Scientist: How does the starting nanobody sit on its target, a DUF4873 domain-containing protein from Streptomycetaceae?

Target: MGTSSYEGPAMVLAGGLEIRVHAELTAETPRHGQTGWRGTLQAEEAGEDFESMHESHSGRLRLYDGREGAFTVTRAVQGFGRTTLRITGSGSIPF

Starting design: QVQLVESGGGLVQPGRSLRLSCAASGYDLSGSDTAWYRQAPGKQRELVASISIAGRTEYADSVKGRFTISRDNGKNTVYLQMNSLKPEDTAVYYCNVDLDEYWGQGTQVTVSS

Here is the predicted structure of the unmutated complex.
Amino acid sequence: MGTSSYEGPAMVLAGGLEIRVHAELTAETPRHGQTGWRGTLQAEEAGEDFESMHESHSGRLRLYDGREGAFTVTRAVQGFGRTTLRITGSGSIPF
Amino acid sequence: QVQLVESGGGLVQPGRSLRLSCAASGYDLSGSDTAWYRQAPGKQRELVASISIAGRTEYADSVKGRFTISRDNGKNTVYLQMNSLKPEDTAVYYCNVDLDEYWGQGTQVTVSS
């Protein structure tokens, strides 16, 4: 089975906040009939709202073309002056 | 189980090159962020280079233009090409996958006359 992916701008929707991010997403190989997805998010601009996202643990991601997927945050790491969030999809692949 | 095996370290003279490898088993690097960190004795571990899921690379200012990170998905391996090595590059270099999720054992790089 081929693997779909997405790289580009997206919007994080969490707790009434909308945060512009760069998203890099990939599908996971299906296990028992369901395809998962995962990836990373980096805020396009530094800001306290994105830094607090990892404490919320979950959100929705709206892609450039309007498709949305739900996700959970599994890890946050600082590097090169910014925070990167690792996410795992909690529902259907939006891409 | 996930295993990361670093190799390619050694003792070299200043100005020489080394290539570090991080071979993964039990985990697919093509869908992962991978990074190289280094730690010198008595210093904090520092992020040296990263390659994202999409292949975007970033480097610490101290190594820009000298180090190149790359990924070979067919071999499930990430590399760090280190050119023009300096004594201050002396450290244990660690491979990291998926933002602190998995770490290798480290490989020693020593740059000395």

Colleague: It lies across the target's strands. Numbering each chain sequentially, CDR2 gathers around target E24, CDR3 brings acidic side chains to target R38, R75 and R86, and framework L47 rests against target G79 and F80. All structures and outcomes here come from computation, not experiment.

Scientist: What happens with S to R at position 52, R to N at 56 and D to Y at 100?

Colleague: That mutant is predicted to bind much more weakly, with no reliable pose. Originally, CDR2's S52 hydrogen-bonds to target E24 and R56 forms a salt bridge with it, while CDR3's D100 only grazes the target. Disrupting that CDR2 network may be costly, but the edits cannot be separated.

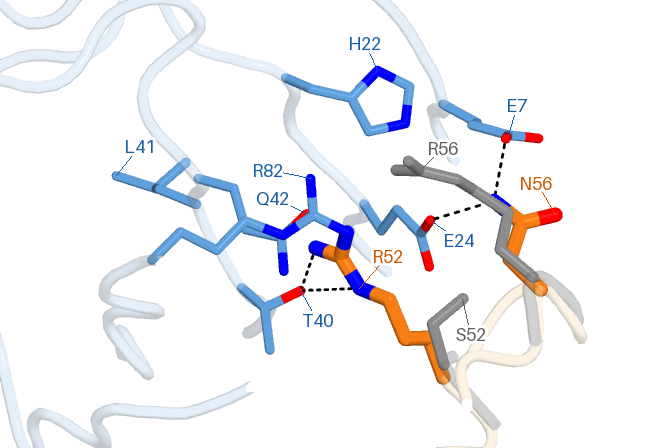
R to N at 56 and S to R at 52 near target H22 and E24, with old side chains gray, new ones orange and target residues blue. These views use one predicted model apiece and draw its polar contacts as dashes; the text goes by what most predictions agree on, which may be fewer bonds.

Scientist: And R to T at 56 alone?

Colleague: Predicted binding weakens. Threonine loses the salt bridge to target E24 and the hydrogen bond to target H22. Arginine's reach and charge seem worth its proximity to the like-charged target R82.

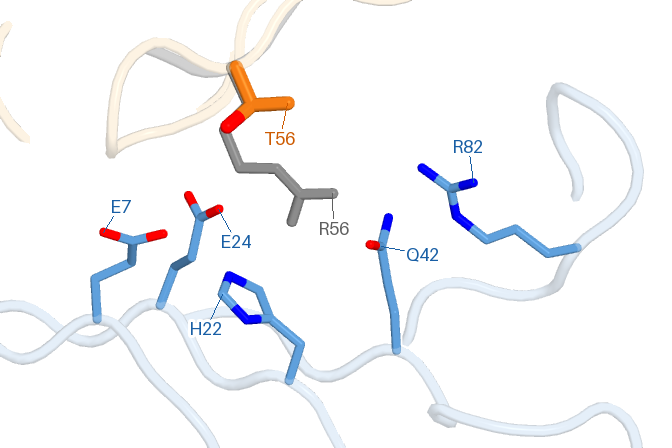
R to T at 56, with target H22, E24 and R82.

Scientist: What about E to S at 101, in CDR3?

Colleague: This is predicted to bind more tightly and becomes the current lead. The contacts don't explain why: serine gives up a salt bridge to target R75, and binder D98 loses its packing against target R86.

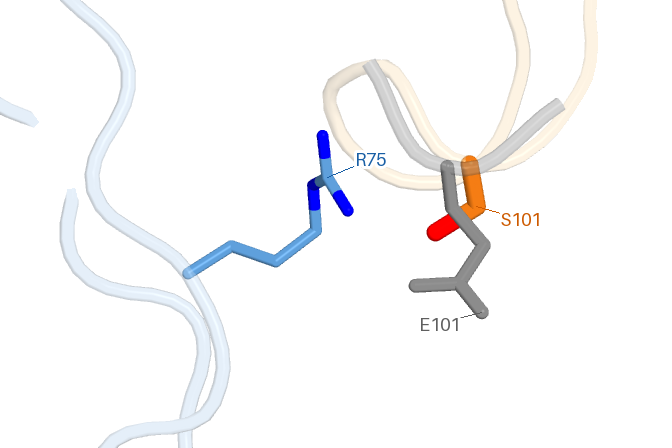
E to S at 101, with target R75.

Scientist: Suppose we add S to D at 50, I to F at 53 and S to L at 101?

Colleague: Binding is predicted to be far weaker, and no convincing pose emerges. In the current lead, both serines only brush the target, while CDR2's I53 nestles against target E24 and hydrogen-bonds to it through the backbone. No single edit can be blamed.

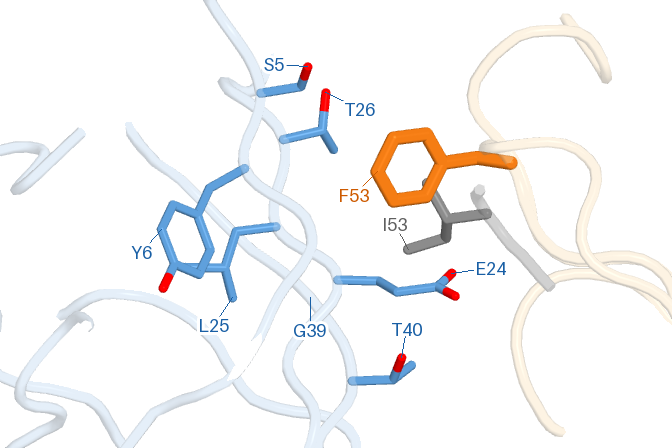
I to F at 53, with target E24, T26 and G39.

Scientist: How does G to A at 31, in CDR1, fare?

Colleague: It is expected to bind more weakly. The backbone hydrogen bond to target R38 survives, but binder I53 loses its packing against target E24, so the methyl group may shift the fit slightly.

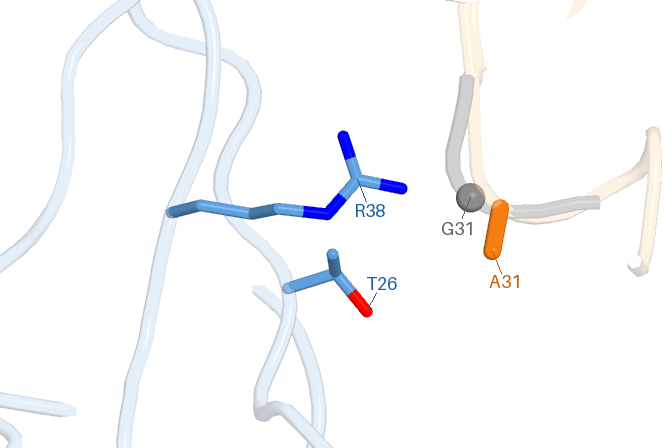
G to A at 31, with target T26 and R38.

Scientist: And L to E at 99?

Colleague: Predicted binding falls sharply, leaving no trustworthy pose. This CDR3 leucine lies against target V77 and R86, with a backbone hydrogen bond to target R75. Despite the arginines, the spot probably needs a nonpolar side chain.

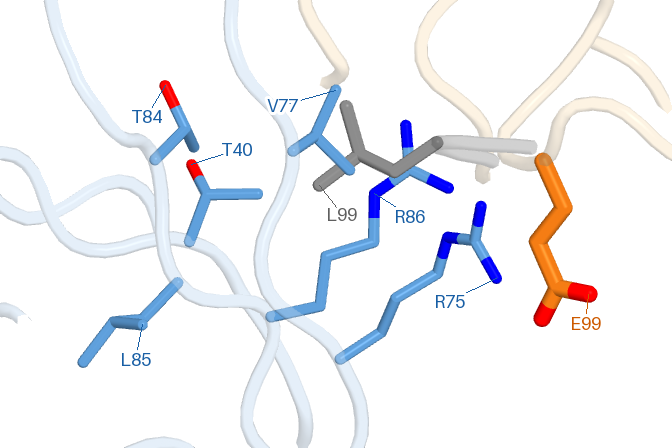
L to E at 99, with target R75, V77 and R86.

Scientist: What does G to D at 31 do?

Colleague: It too is predicted to bind more weakly. Like alanine, aspartate keeps the backbone bond to target R38 while binder I53 loses its packing against target E24. The new charge gains no salt bridge.

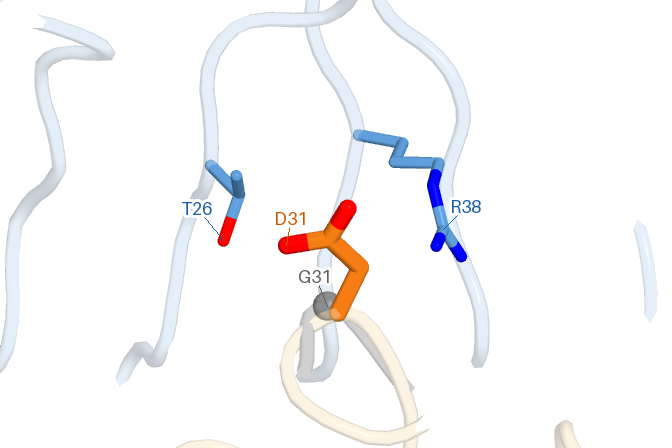
G to D at 31, with target T26 and R38.

Scientist: And I to Y at 53?

Colleague: The prediction is much weaker binding, without a dependable pose. Isoleucine fits closely against target E24, and an aromatic ring may be too bulky there, which would also fit the phenylalanine mutant.

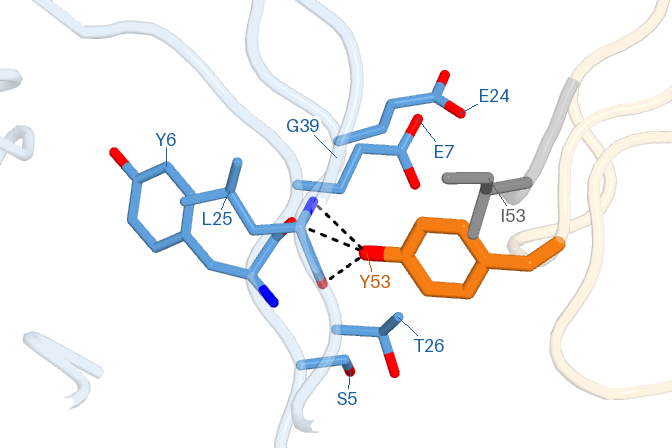
I to Y at 53, with target E24, T26 and G39.

Scientist: How about L to D at 99?

Colleague: Again the mutant is predicted to bind far more weakly, and its placement is uncertain. Either acid would put a charge where leucine covers target V77, presumably at a high cost in shed water.

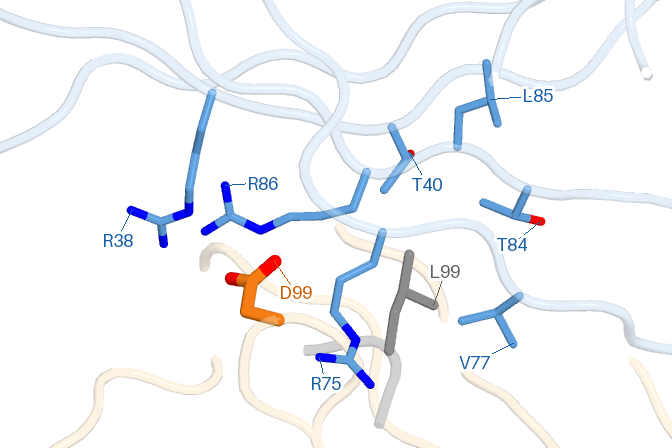
L to D at 99, overlaid on the earlier design's pose, with target V77, T84 and R86.

Scientist: What comes of Y to Q at 27, S to K at 50 and L to F at 99?

Colleague: Together they greatly weaken predicted binding. CDR1's Q27 loses tyrosine's light touch on target R86, while K50 gains a hydrogen bond to target T84. F99 keeps its contacts with target R75 and V77 but no longer rests against R86. Leucine's shape may matter, though its share is unresolved.

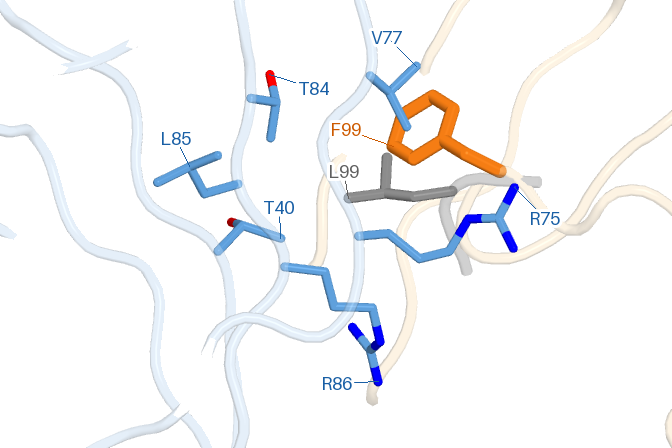
L to F at 99, with target R75, V77 and R86.

Scientist: And D to T at 28, G to A at 31 and Y to F at 59?

Colleague: This mutant is predicted to bind more tightly and takes over as the current lead. Binder D28 had no stable contact, whereas T28 and A31 both settle against target E28 and P30, and T28 makes a backbone hydrogen bond with P30. Binder Y27 also meets that proline, and binder S30 hydrogen-bonds to target E28. CDR2's F59 skims target F80, as tyrosine did. Removing an acid near target E28 may let CDR1 engage this loop. Alanine was unfavorable alone, so its effect may depend on its neighbors.

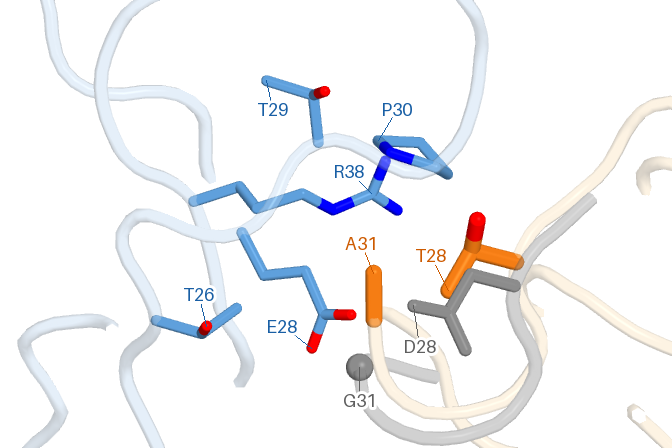
G to A at 31 and D to T at 28, with target E28, P30 and R38.

Scientist: What if we reverse one, F to Y at 59?

Colleague: Weaker binding is predicted, so phenylalanine contributes in this setting. Either ring has only marginal contact with target F80, leaving the reason unclear.

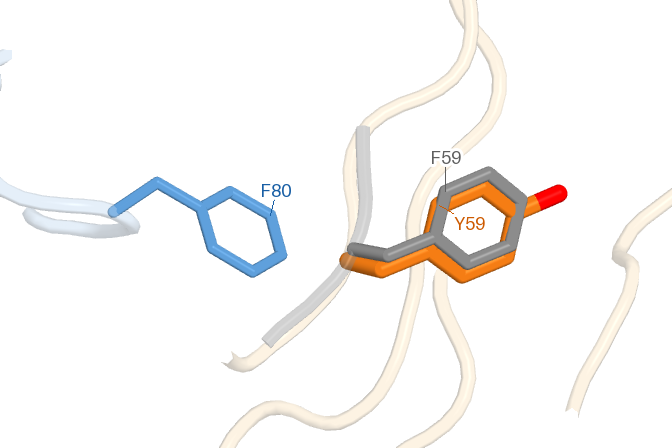
F to Y at 59, with target F80.

Scientist: And S to D at 50 by itself?

Colleague: It is predicted to bind much more weakly. Aspartate presses closer to target F80 than serine does, and binder Y27 and T28 lose hold of target P30. A charge beside that nonpolar ring may unsettle the pose.

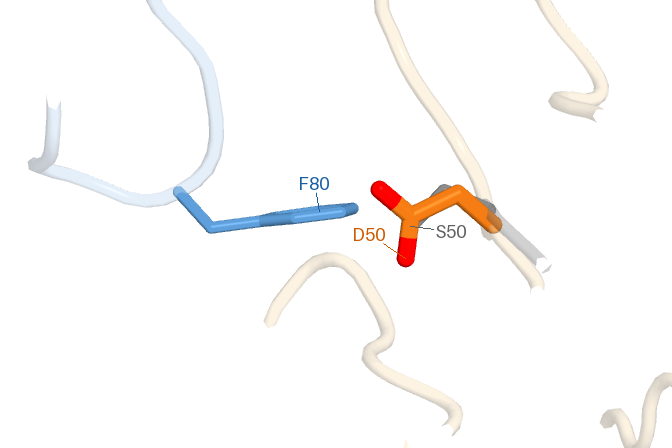
S to D at 50, with target F80.

Scientist: What about A to S at 54, in CDR2?

Colleague: Predicted binding drops steeply. Serine adds a hydrogen bond to target E24 but loses alanine's packing there, while binder T28 lets go of target P30 and binder S30 loses its bond to target E28. The hydroxyl may tilt the nanobody away from that loop.

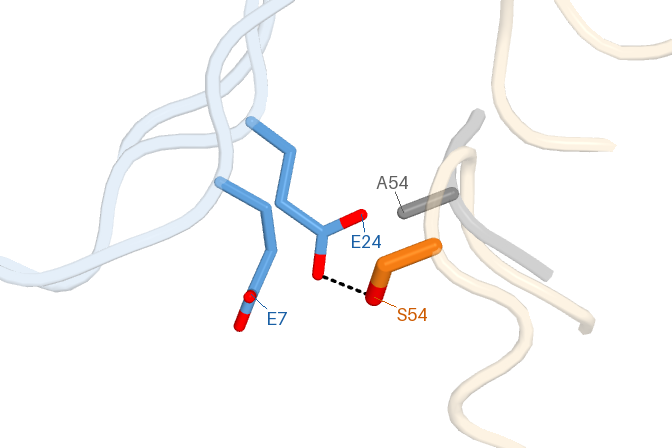
A to S at 54, with target E7 and E24.

Scientist: And S to E at 101?

Colleague: Tighter binding is predicted, making this the current lead. Where serine hardly reached target R75, glutamate forms salt bridges with R75 and R86, and binder D98 gains a backbone hydrogen bond to R86. In the starting design E101 bridged only to R75, so its value seems to depend on the surrounding pose.

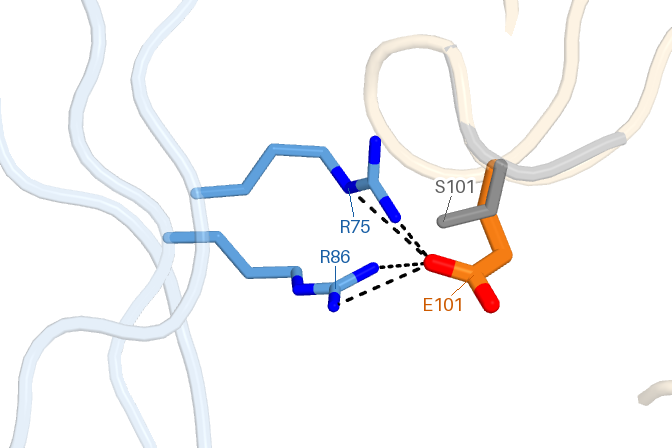
S to E at 101, with target R75 and R86.

Scientist: What does D to E at 98 do?

Colleague: That mutant is expected to bind more weakly. The longer acid keeps the salt bridge to target R86 but loses the one to target R38, and binder E101 loses R86. Aspartate's length apparently suits this arginine cluster.

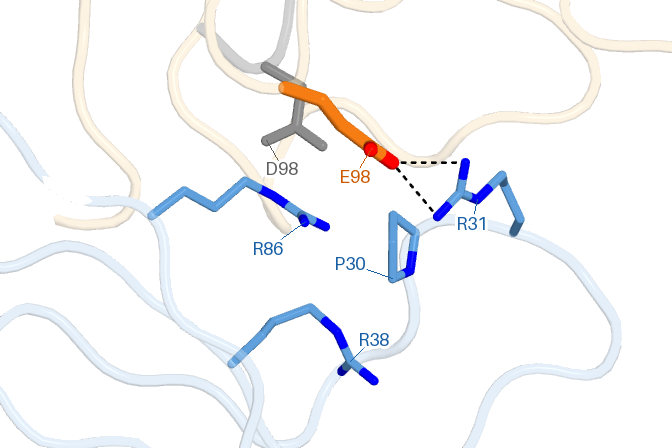
D to E at 98, with target R38 and R86.

Scientist: Which design comes out best overall?

Colleague: The one carrying D to T at 28, G to A at 31 and Y to F at 59, with E101 restored. It is predicted to bind far more tightly than the start, with a confidently modelled interface.

Final design: QVQLVESGGGLVQPGRSLRLSCAASGYTLSASDTAWYRQAPGKQRELVASISIAGRTEFADSVKGRFTISRDNGKNTVYLQMNSLKPEDTAVYYCNVDLDEYWGQGTQVTVSS

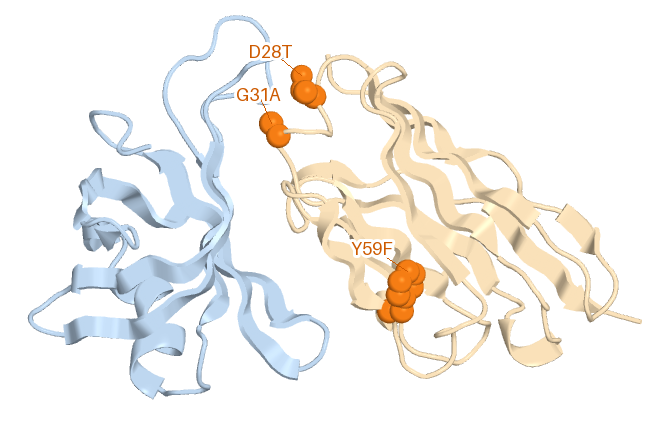
The final complex, with the target pale blue, the binder pale orange and side chains that differ from the start as orange spheres.

Scientist: So what does this target want from a binder?

Colleague: Around target E24, the predictions favor binder S52 and a long, positive R56, with compact, nonpolar I53 and A54. They favor leucine at 99 against target V77, flanked by a short acid at 98 for target R38 and R86 and, in the final setting, glutamate at 101 for target R75 and R86. Small, uncharged T28 and A31 together suit the target's E28 to P30 loop, and phenylalanine is preferred at 59. They disfavor acids at 31, 50 and 99, an aromatic ring at 53, a hydroxyl at 54, a short side chain at 56 and a longer acid at 98.